User: How does an antibody grip a site where acidic and amide side chains lie beside prolines and aromatic rings? The target is an HTH IS21-type domain-containing protein from Arsenophonus nasoniae.

Target sequence: MLTKEIFVDIHVRFAQGQSLRKIASELGISRNTVKHHLQQQTMPTYAKRSQQPTKLSPFKPYLLQRIELAKPDWIPATVLFDEVVENGYQGGIAQLRRFVCQLNQALFPK

Starting antibody Fv: VH: QVQLVQSGAEVKKPGASVKVSCKASGYTFTRYAMHWVRQAPGQGLEWIGKISVSKGRTHFNQKFEDRATLTVDRSTSTVYMELSSLRSEDTAVYYCAKPEGPFGLYWGQGTTVTVSS VL: DIQMTQSPSSLSASVGDRVTITCRTSGNVYHAVAWYQQKPGKAPKLLIYNADNLADAVPSRFSGSGSGTDYTLTISSLQPEDFATYYCQHSLSIPWTFGGGTKVEIK

This is the structural model for those sequences.
Amino acid sequence: MLTKEIFVDIHVRFAQGQSLRKIASELGISRNTVKHHLQQQTMPTYAKRSQQPTKLSPFKPYLLQRIELAKPDWIPATVLFDEVVENGYQGGIAQLRRFVCQLNQALFPK
Amino acid sequence: QVQLVQSGAEVKKPGASVKVSCKASGYTFTRYAMHWVRQAPGQGLEWIGKISVSKGRTHFNQKFEDRATLTVDRSTSTVYMELSSLRSEDTAVYYCAKPEGPFGLYWGQGTTVTVSS
Amino acid sequence: DIQMTQSPSSLSASVGDRVTITCRTSGNVYHAVAWYQQKPGKAPKLLIYNADNLADAVPSRFSGSGSGTDYTLTISSLQPEDFATYYCQHSLSIPWTFGGGTKVEIK
Repeated sequence: MLTKEIFVDIHVRFAQGQSLRKIASELGISRNTVKHHLQQQTMPTYAKRSQQPTKLSPFKPYLLQRIELAKPDWIPATVLFDEVVENGYQGGIAQLRRFVCQLNQALFPK
Repeated sequence: QVQLVQSGAEVKKPGASVKVSCKASGYTFTRYAMHWVRQAPGQGLEWIGKISVSKGRTHFNQKFEDRATLTVDRSTSTVYMELSSLRSEDTAVYYCAKPEGPFGLYWGQGTTVTVSS
Repeated sequence: DIQMTQSPSSLSASVGDRVTITCRTSGNVYHAVAWYQQKPGKAPKLLIYNADNLADAVPSRFSGSGSGTDYTLTISSLQPEDFATYYCQHSLSIPWTFGGGTKVEIK
């Protein structure tokens, strides 16, 4: 069972465009473990979209860290949106909501 | 075009306070936070803190948390930075700055604050 | 706090030279790095944001690169107007911190 810190680190690195091989070697875990955790949060849209730069891409490490540090508290997507907009995000809230939804499913498993 | 115009130079005695203004134009003022950074003579840059223009929420470098105050006047598109209990080591150029691109900053012209007895 | 260690602290180069300035961070900053140029008596000017994005109206001879804890500003062909001090900065977490600066002198 991976710790929350390793789980967050896998998703941050993947969102930054690192390969599964690089993530596995840097974290000292198997590629299959990395792949399993990324698939566990597959909305298919997340996995496919994270390989192309979007307006949200530069803010994904911030969002991951912000959500992880707030646990067990919930942060509304509108609050996260306001924070990234204030720091230069020029995209819409819908893309942010989708990303945050995928993260919350992964970070708060039933 | 974006402009950040700061108030003029200040000379203060130790123990006093200073309030620097930063008037913004050329963009939607409430869209971005405003940051404050200082530079002592011959030294590097030091981040003081930021204010959410839309919400008024502030965050500070721990070093300044007890002495710095950030406020906003939306009607004049102006942000204020107040530093209290001034010491000689607070002598610096104080800059306001707004985000330009993801996490990059566009800077005002700076305000020289000199603290001397 | 994340520390930014910038090197060299100064350098002297000729017009046309390739100049490389490095910035090492004490922890991964995930590309949340900006580079600034500051000329004497002037405010810093943004050159590069998010590690490798060129800011508006910045000449293409400036470029940024790096990942993890190691980031680089490159000037491909130094020009006389590039005499300045250069700073790196991270914006991943509070407090935001700056490198110590690199003074570039042109012969």

Expert: It has to offer polar groups partners in place of water while covering the nonpolar surface. All structures here, and all gains or losses in binding, are computed rather than measured. Numbering is sequential along each chain.

User: Is the design with heavy-chain A to V at position 33 predicted to bind less well than the start?

Expert: No, about as well. A33 makes a backbone hydrogen bond with target E86, whereas valine packs against it, and heavy-chain Y32 loses target G88. The trade seems even, and the start remains the working design.

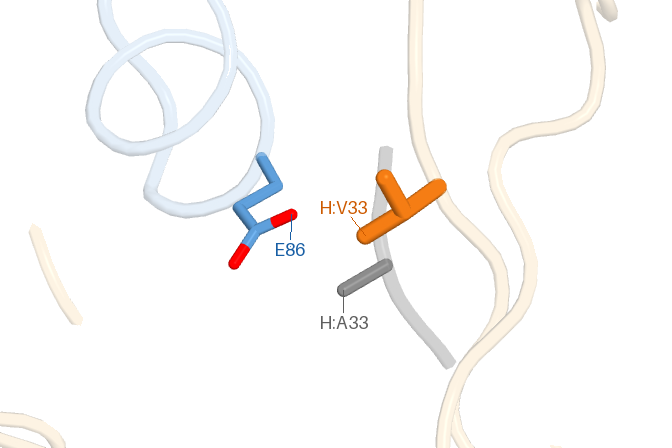
Heavy-chain A to V at position 33 beside target E86, with the old side chain gray, the new orange and target residues blue. Only one of the repeated predictions is pictured each time, with dashes for its possible hydrogen bonds; some don't hold up in repeat predictions, and the text doesn't count them.

User: Do light-chain Y to R at position 30 and A to I at position 32 impair predicted binding?

Expert: No, they improve it. Y30 only rests against target P61. Arginine keeps that contact, forms salt bridges with D9 and E68, touches L64 and hydrogen-bonds to Q65. I32 reaches target Y62, which alanine misses, and light-chain N50 gains a hydrogen bond to target P58's backbone. Charge pairing and nonpolar packing may both help. This becomes the working design.

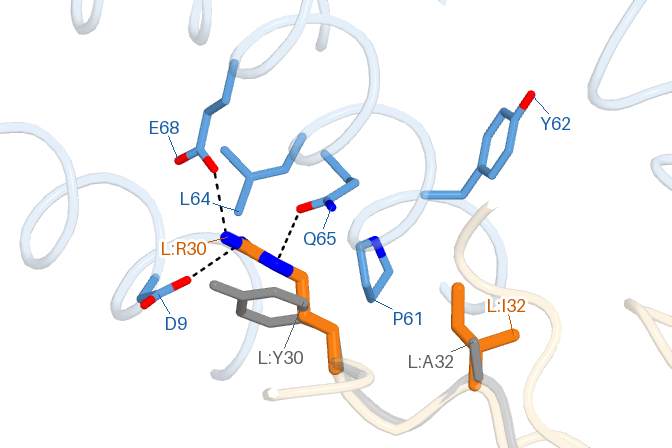
Light-chain Y to R at position 30 and A to I at position 32, overlaid near target D9, Y62 and E68.

User: Are heavy-chain Y to Q at position 32 and F to V at position 103 likely to reinforce the interaction?

Expert: No, they likely undermine it. Q32 keeps target G88 but loses tyrosine's E86 contact and Q90 hydrogen bond. F103 lies against target F59, Y62 and N87, bonding backbone to backbone with N87; valine holds none of these, and the pose shifts. Lost aromatic surface is a plausible cause, and both swaps are dropped.

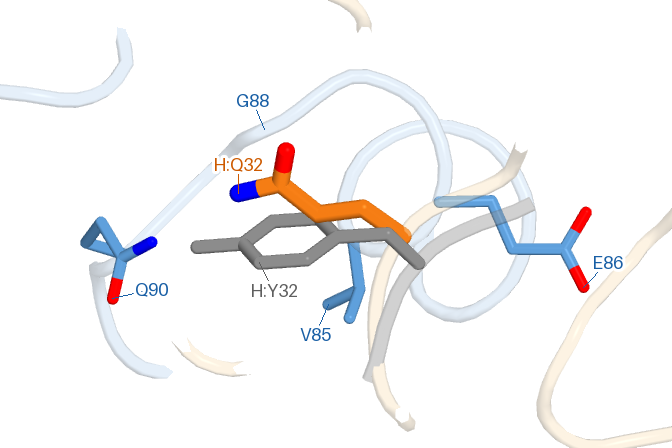
Heavy-chain Y to Q at position 32, near target E86, G88 and Q90.

User: Is heavy-chain R to Q at position 31 a predicted improvement or a liability?

Expert: Neither; it's about neutral. Arginine leans on target V85, while glutamine only grazes V85, E86 and Q90, suggesting that this contact contributes little. R31 stays.

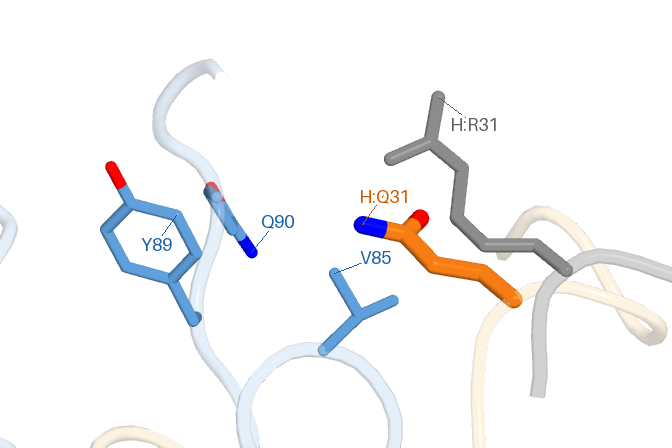
Heavy-chain R to Q at position 31, near target V85, Y89 and Q90.

User: With light-chain R to K at position 30 and N to L at position 50, is predicted binding weaker than the working design's?

Expert: Yes, weaker. Lysine keeps target P61 and Q65 but loses L64 and both salt bridges, perhaps lacking arginine's reach and forked tip. Leucine still covers target P58, but its side chain cannot replace asparagine's hydrogen bond. Either loss could matter, and neither swap is kept.

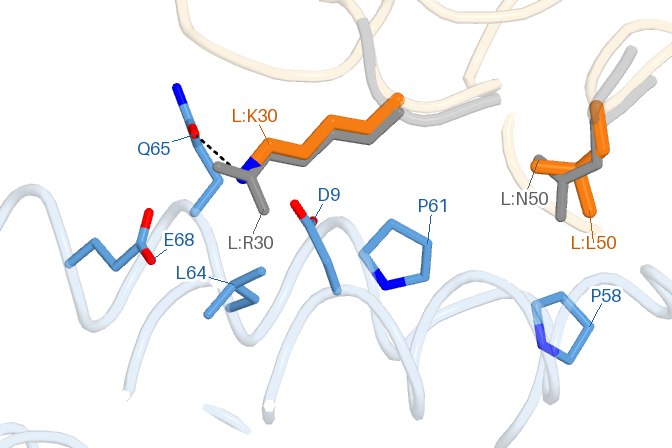
Light-chain R to K at position 30 and N to L at position 50, near target D9, P58 and E68.

User: Do heavy-chain S to Y at position 52 and P to Y at position 99 impair modelled binding?

Expert: Yes, severely. S52 hydrogen-bonds to target E86, and P99 sits against target N87. With the tyrosines no reliable pose emerges, so crowding is only a guess. Both are discarded.

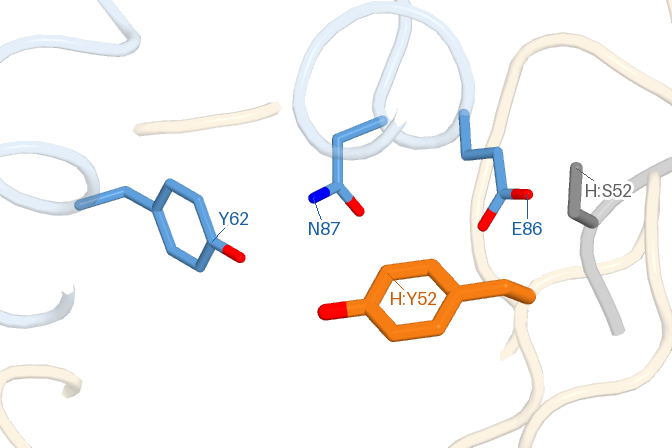
Heavy-chain S to Y at position 52, near target Y62, E86 and N87.

User: Is heavy-chain G to S at position 101 likely to reinforce the interaction?

Expert: Yes, it likely does. Both residues merely brush target N87 and G88, so contacts don't explain the gain. Serine, being less flexible, might steady the loop carrying heavy-chain F103. It joins the working design.

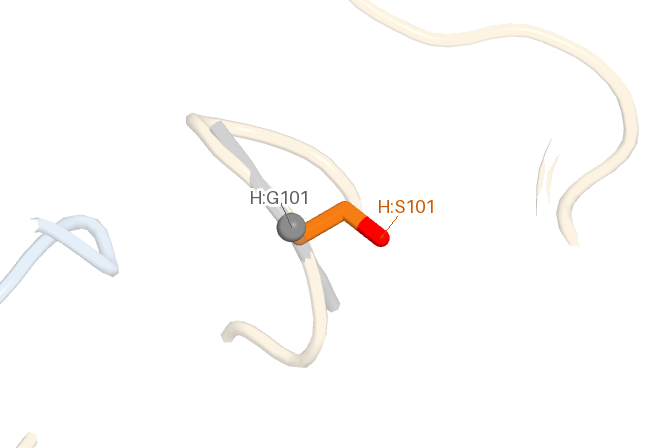
Heavy-chain G to S at position 101, with no target residue close enough to draw.

User: Are heavy-chain Y to H at position 32 and light-chain L to F at position 92 expected to help or hurt?

Expert: They're a large predicted liability. Histidine trades tyrosine's contacts with target E86, G88 and Q90 for a hydrogen bond to V85's backbone. F92 touches target Q65 as leucine does, adding a backbone hydrogen bond, while light-chain R30 loses target P61. The new bonds apparently fail to compensate, and the working design stands.

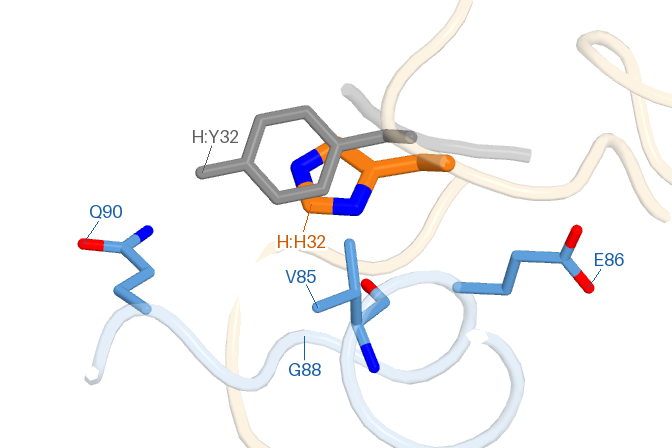
Heavy-chain Y to H at position 32, near target V85, E86, G88 and Q90.

User: Is a design with heavy-chain K to Y at position 55 and P to H at position 99 predicted to bind less well?

Expert: Yes, far less well. K55's salt bridge to target D82 gives way to packing and a hydrogen bond. H99 still meets target N87, but heavy-chain A33 loses its backbone bond to target E86, and Y32 its contact there. Lost charge or a disturbed loop could be responsible. Neither swap survives.

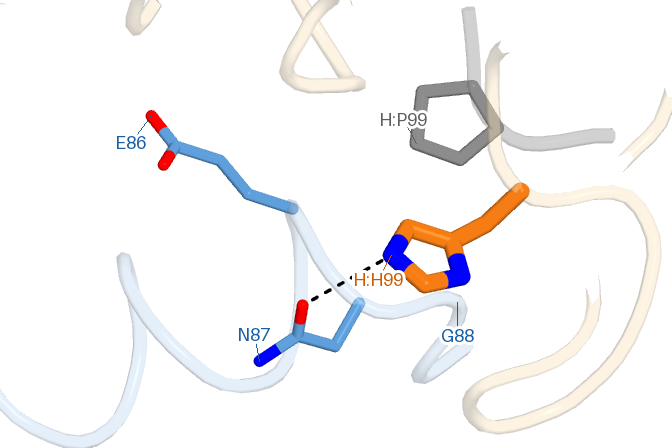
Heavy-chain P to H at position 99, near target E86, N87 and G88.

User: Does light-chain A to E at position 55 impair predicted binding?

Expert: No, it's left about intact. Neither residue makes lasting contact with the target, so the charge probably has little to act on. Alanine stays.

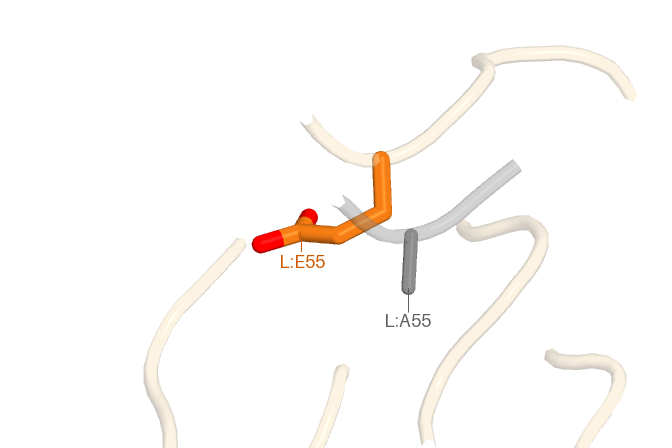
Light-chain A to E at position 55, with no target residue within drawing range.

User: Are heavy-chain F to I at position 103 and light-chain N to H at position 50 likely to strengthen the interaction?

Expert: No, they likely weaken it greatly. Isoleucine touches target P58 and F59 but gives up Y62 and N87, including the backbone bond, and the pose moves. H50 touches P58 as asparagine does. As with valine, a branched side chain seems a poor substitute for the ring, though neither appears alone. The pair is dropped.

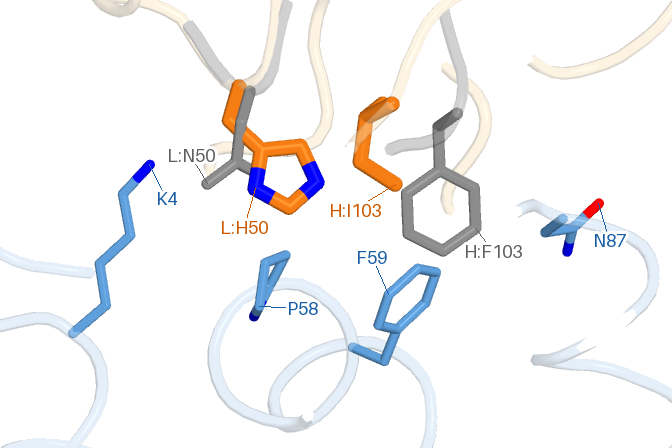
Heavy-chain F to I at position 103 and light-chain N to H at position 50, overlaid near target P58, F59 and N87.

User: Are light-chain R to G at position 30 and L to F at position 92 a predicted gain or a liability?

Expert: A large liability. Glycine forfeits the salt bridge to target E68 and the hydrogen bond to Q65, while F92 adds target P61 to leucine's Q65 contact. Losing arginine is a plausible cause, but F92 appears in another poor design and may share the blame. Both are set aside.

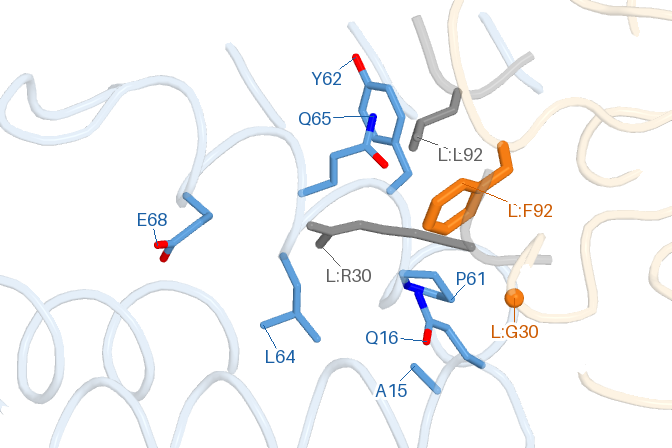
Light-chain R to G at position 30 and L to F at position 92, near target P61, Q65 and E68.

User: With heavy-chain A to V at position 33 and S to A at position 54, is binding predicted to fall?

Expert: Yes, it falls. V33 keeps the backbone bond to target E86 and adds packing, while A54 loses serine's faint touch there. Heavy-chain Y32 also loses E86. Valine alone is neutral in the starting design, which tentatively points to A54 or the combination. Neither is kept.

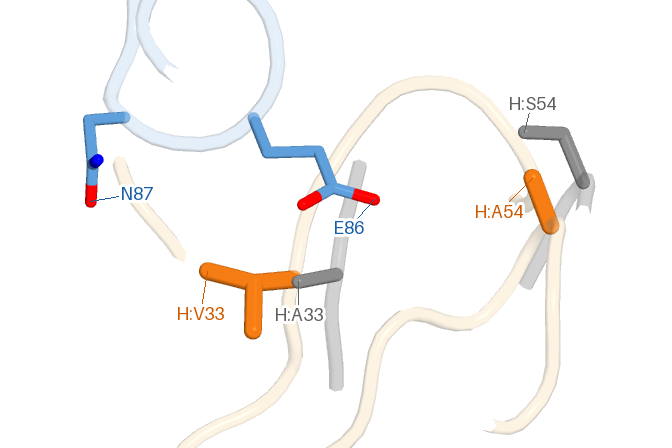
Heavy-chain A to V at position 33 and S to A at position 54, near target E86 and N87.

User: Do heavy-chain S to K at position 54 and light-chain N to T at position 53 impair predicted binding?

Expert: No, they improve it. Serine skims target E86, lysine skims both D82 and E86, and neither residue at light-chain 53 holds the target. Attraction between lysine and those acids is plausible, but the contacts don't settle which swap helps. Both enter the working design.

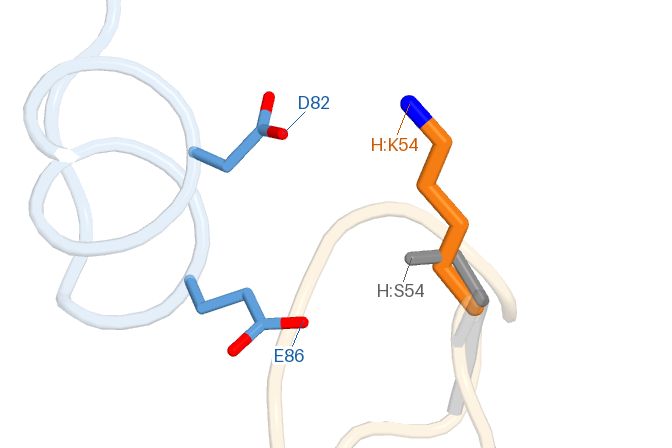
Heavy-chain S to K at position 54, near target D82 and E86.

User: Are heavy-chain V to P at position 53 and light-chain S to T at position 93 likely to reinforce the interaction?

Expert: No, they likely leave it much as is. Neither valine nor proline engages the target. Threonine packs against target Q65, which serine only grazes, but heavy-chain K55 loses its salt bridge to target D82, perhaps cancelling any benefit. The working design is unchanged.

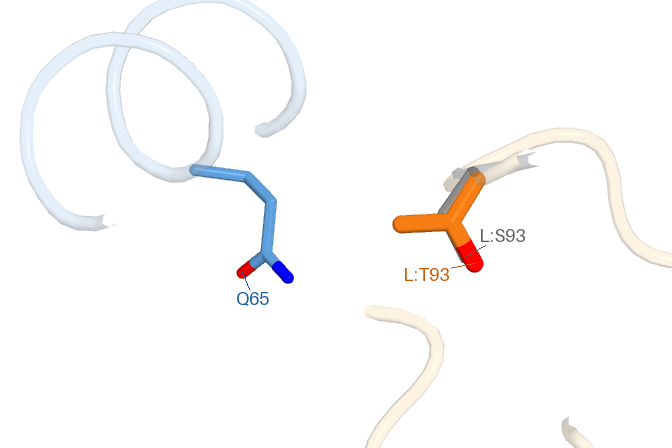
Light-chain S to T at position 93, overlaid near target Q65.

User: Which design comes out best, and what does this target want?

Expert: The best carries light-chain R30, I32 and T53 with heavy-chain K54 and S101, and is predicted to bind far better than the start.

Its sequence: VH: QVQLVQSGAEVKKPGASVKVSCKASGYTFTRYAMHWVRQAPGQGLEWIGKISVKKGRTHFNQKFEDRATLTVDRSTSTVYMELSSLRSEDTAVYYCAKPESPFGLYWGQGTTVTVSS VL: DIQMTQSPSSLSASVGDRVTITCRTSGNVRHIVAWYQQKPGKAPKLLIYNADTLADAVPSRFSGSGSGTDYTLTISSLQPEDFATYYCQHSLSIPWTFGGGTKVEIK

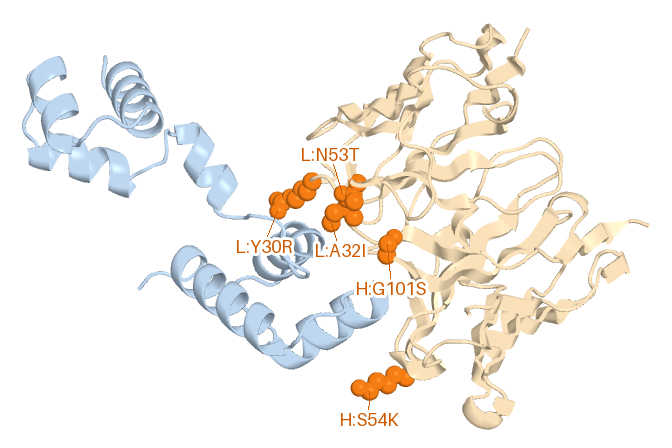
The final complex, with the target pale blue, the binder pale orange and changed side chains as orange spheres.

The predictions favor a nonpolar core: heavy-chain P102 and aromatic F103 over target P58, F59 and Y62, helped by light-chain I32. They favor positive charges facing the acids, with light-chain R30 at target E68, heavy-chain K55 at D82 and perhaps K54 nearby. Target E86 and N87 take backbone bonds from heavy-chain A33 and F103, while heavy-chain S52 and Y32 hydrogen-bond to target E86 and Q90. Heavy-chain 101 prefers serine to glycine.

They disfavor replacing heavy-chain Y32 or F103 or light-chain R30, and putting aromatic rings at heavy-chain 52, 55 and 99 or light-chain 92. These warnings all come from paired swaps, so each position's share remains uncertain.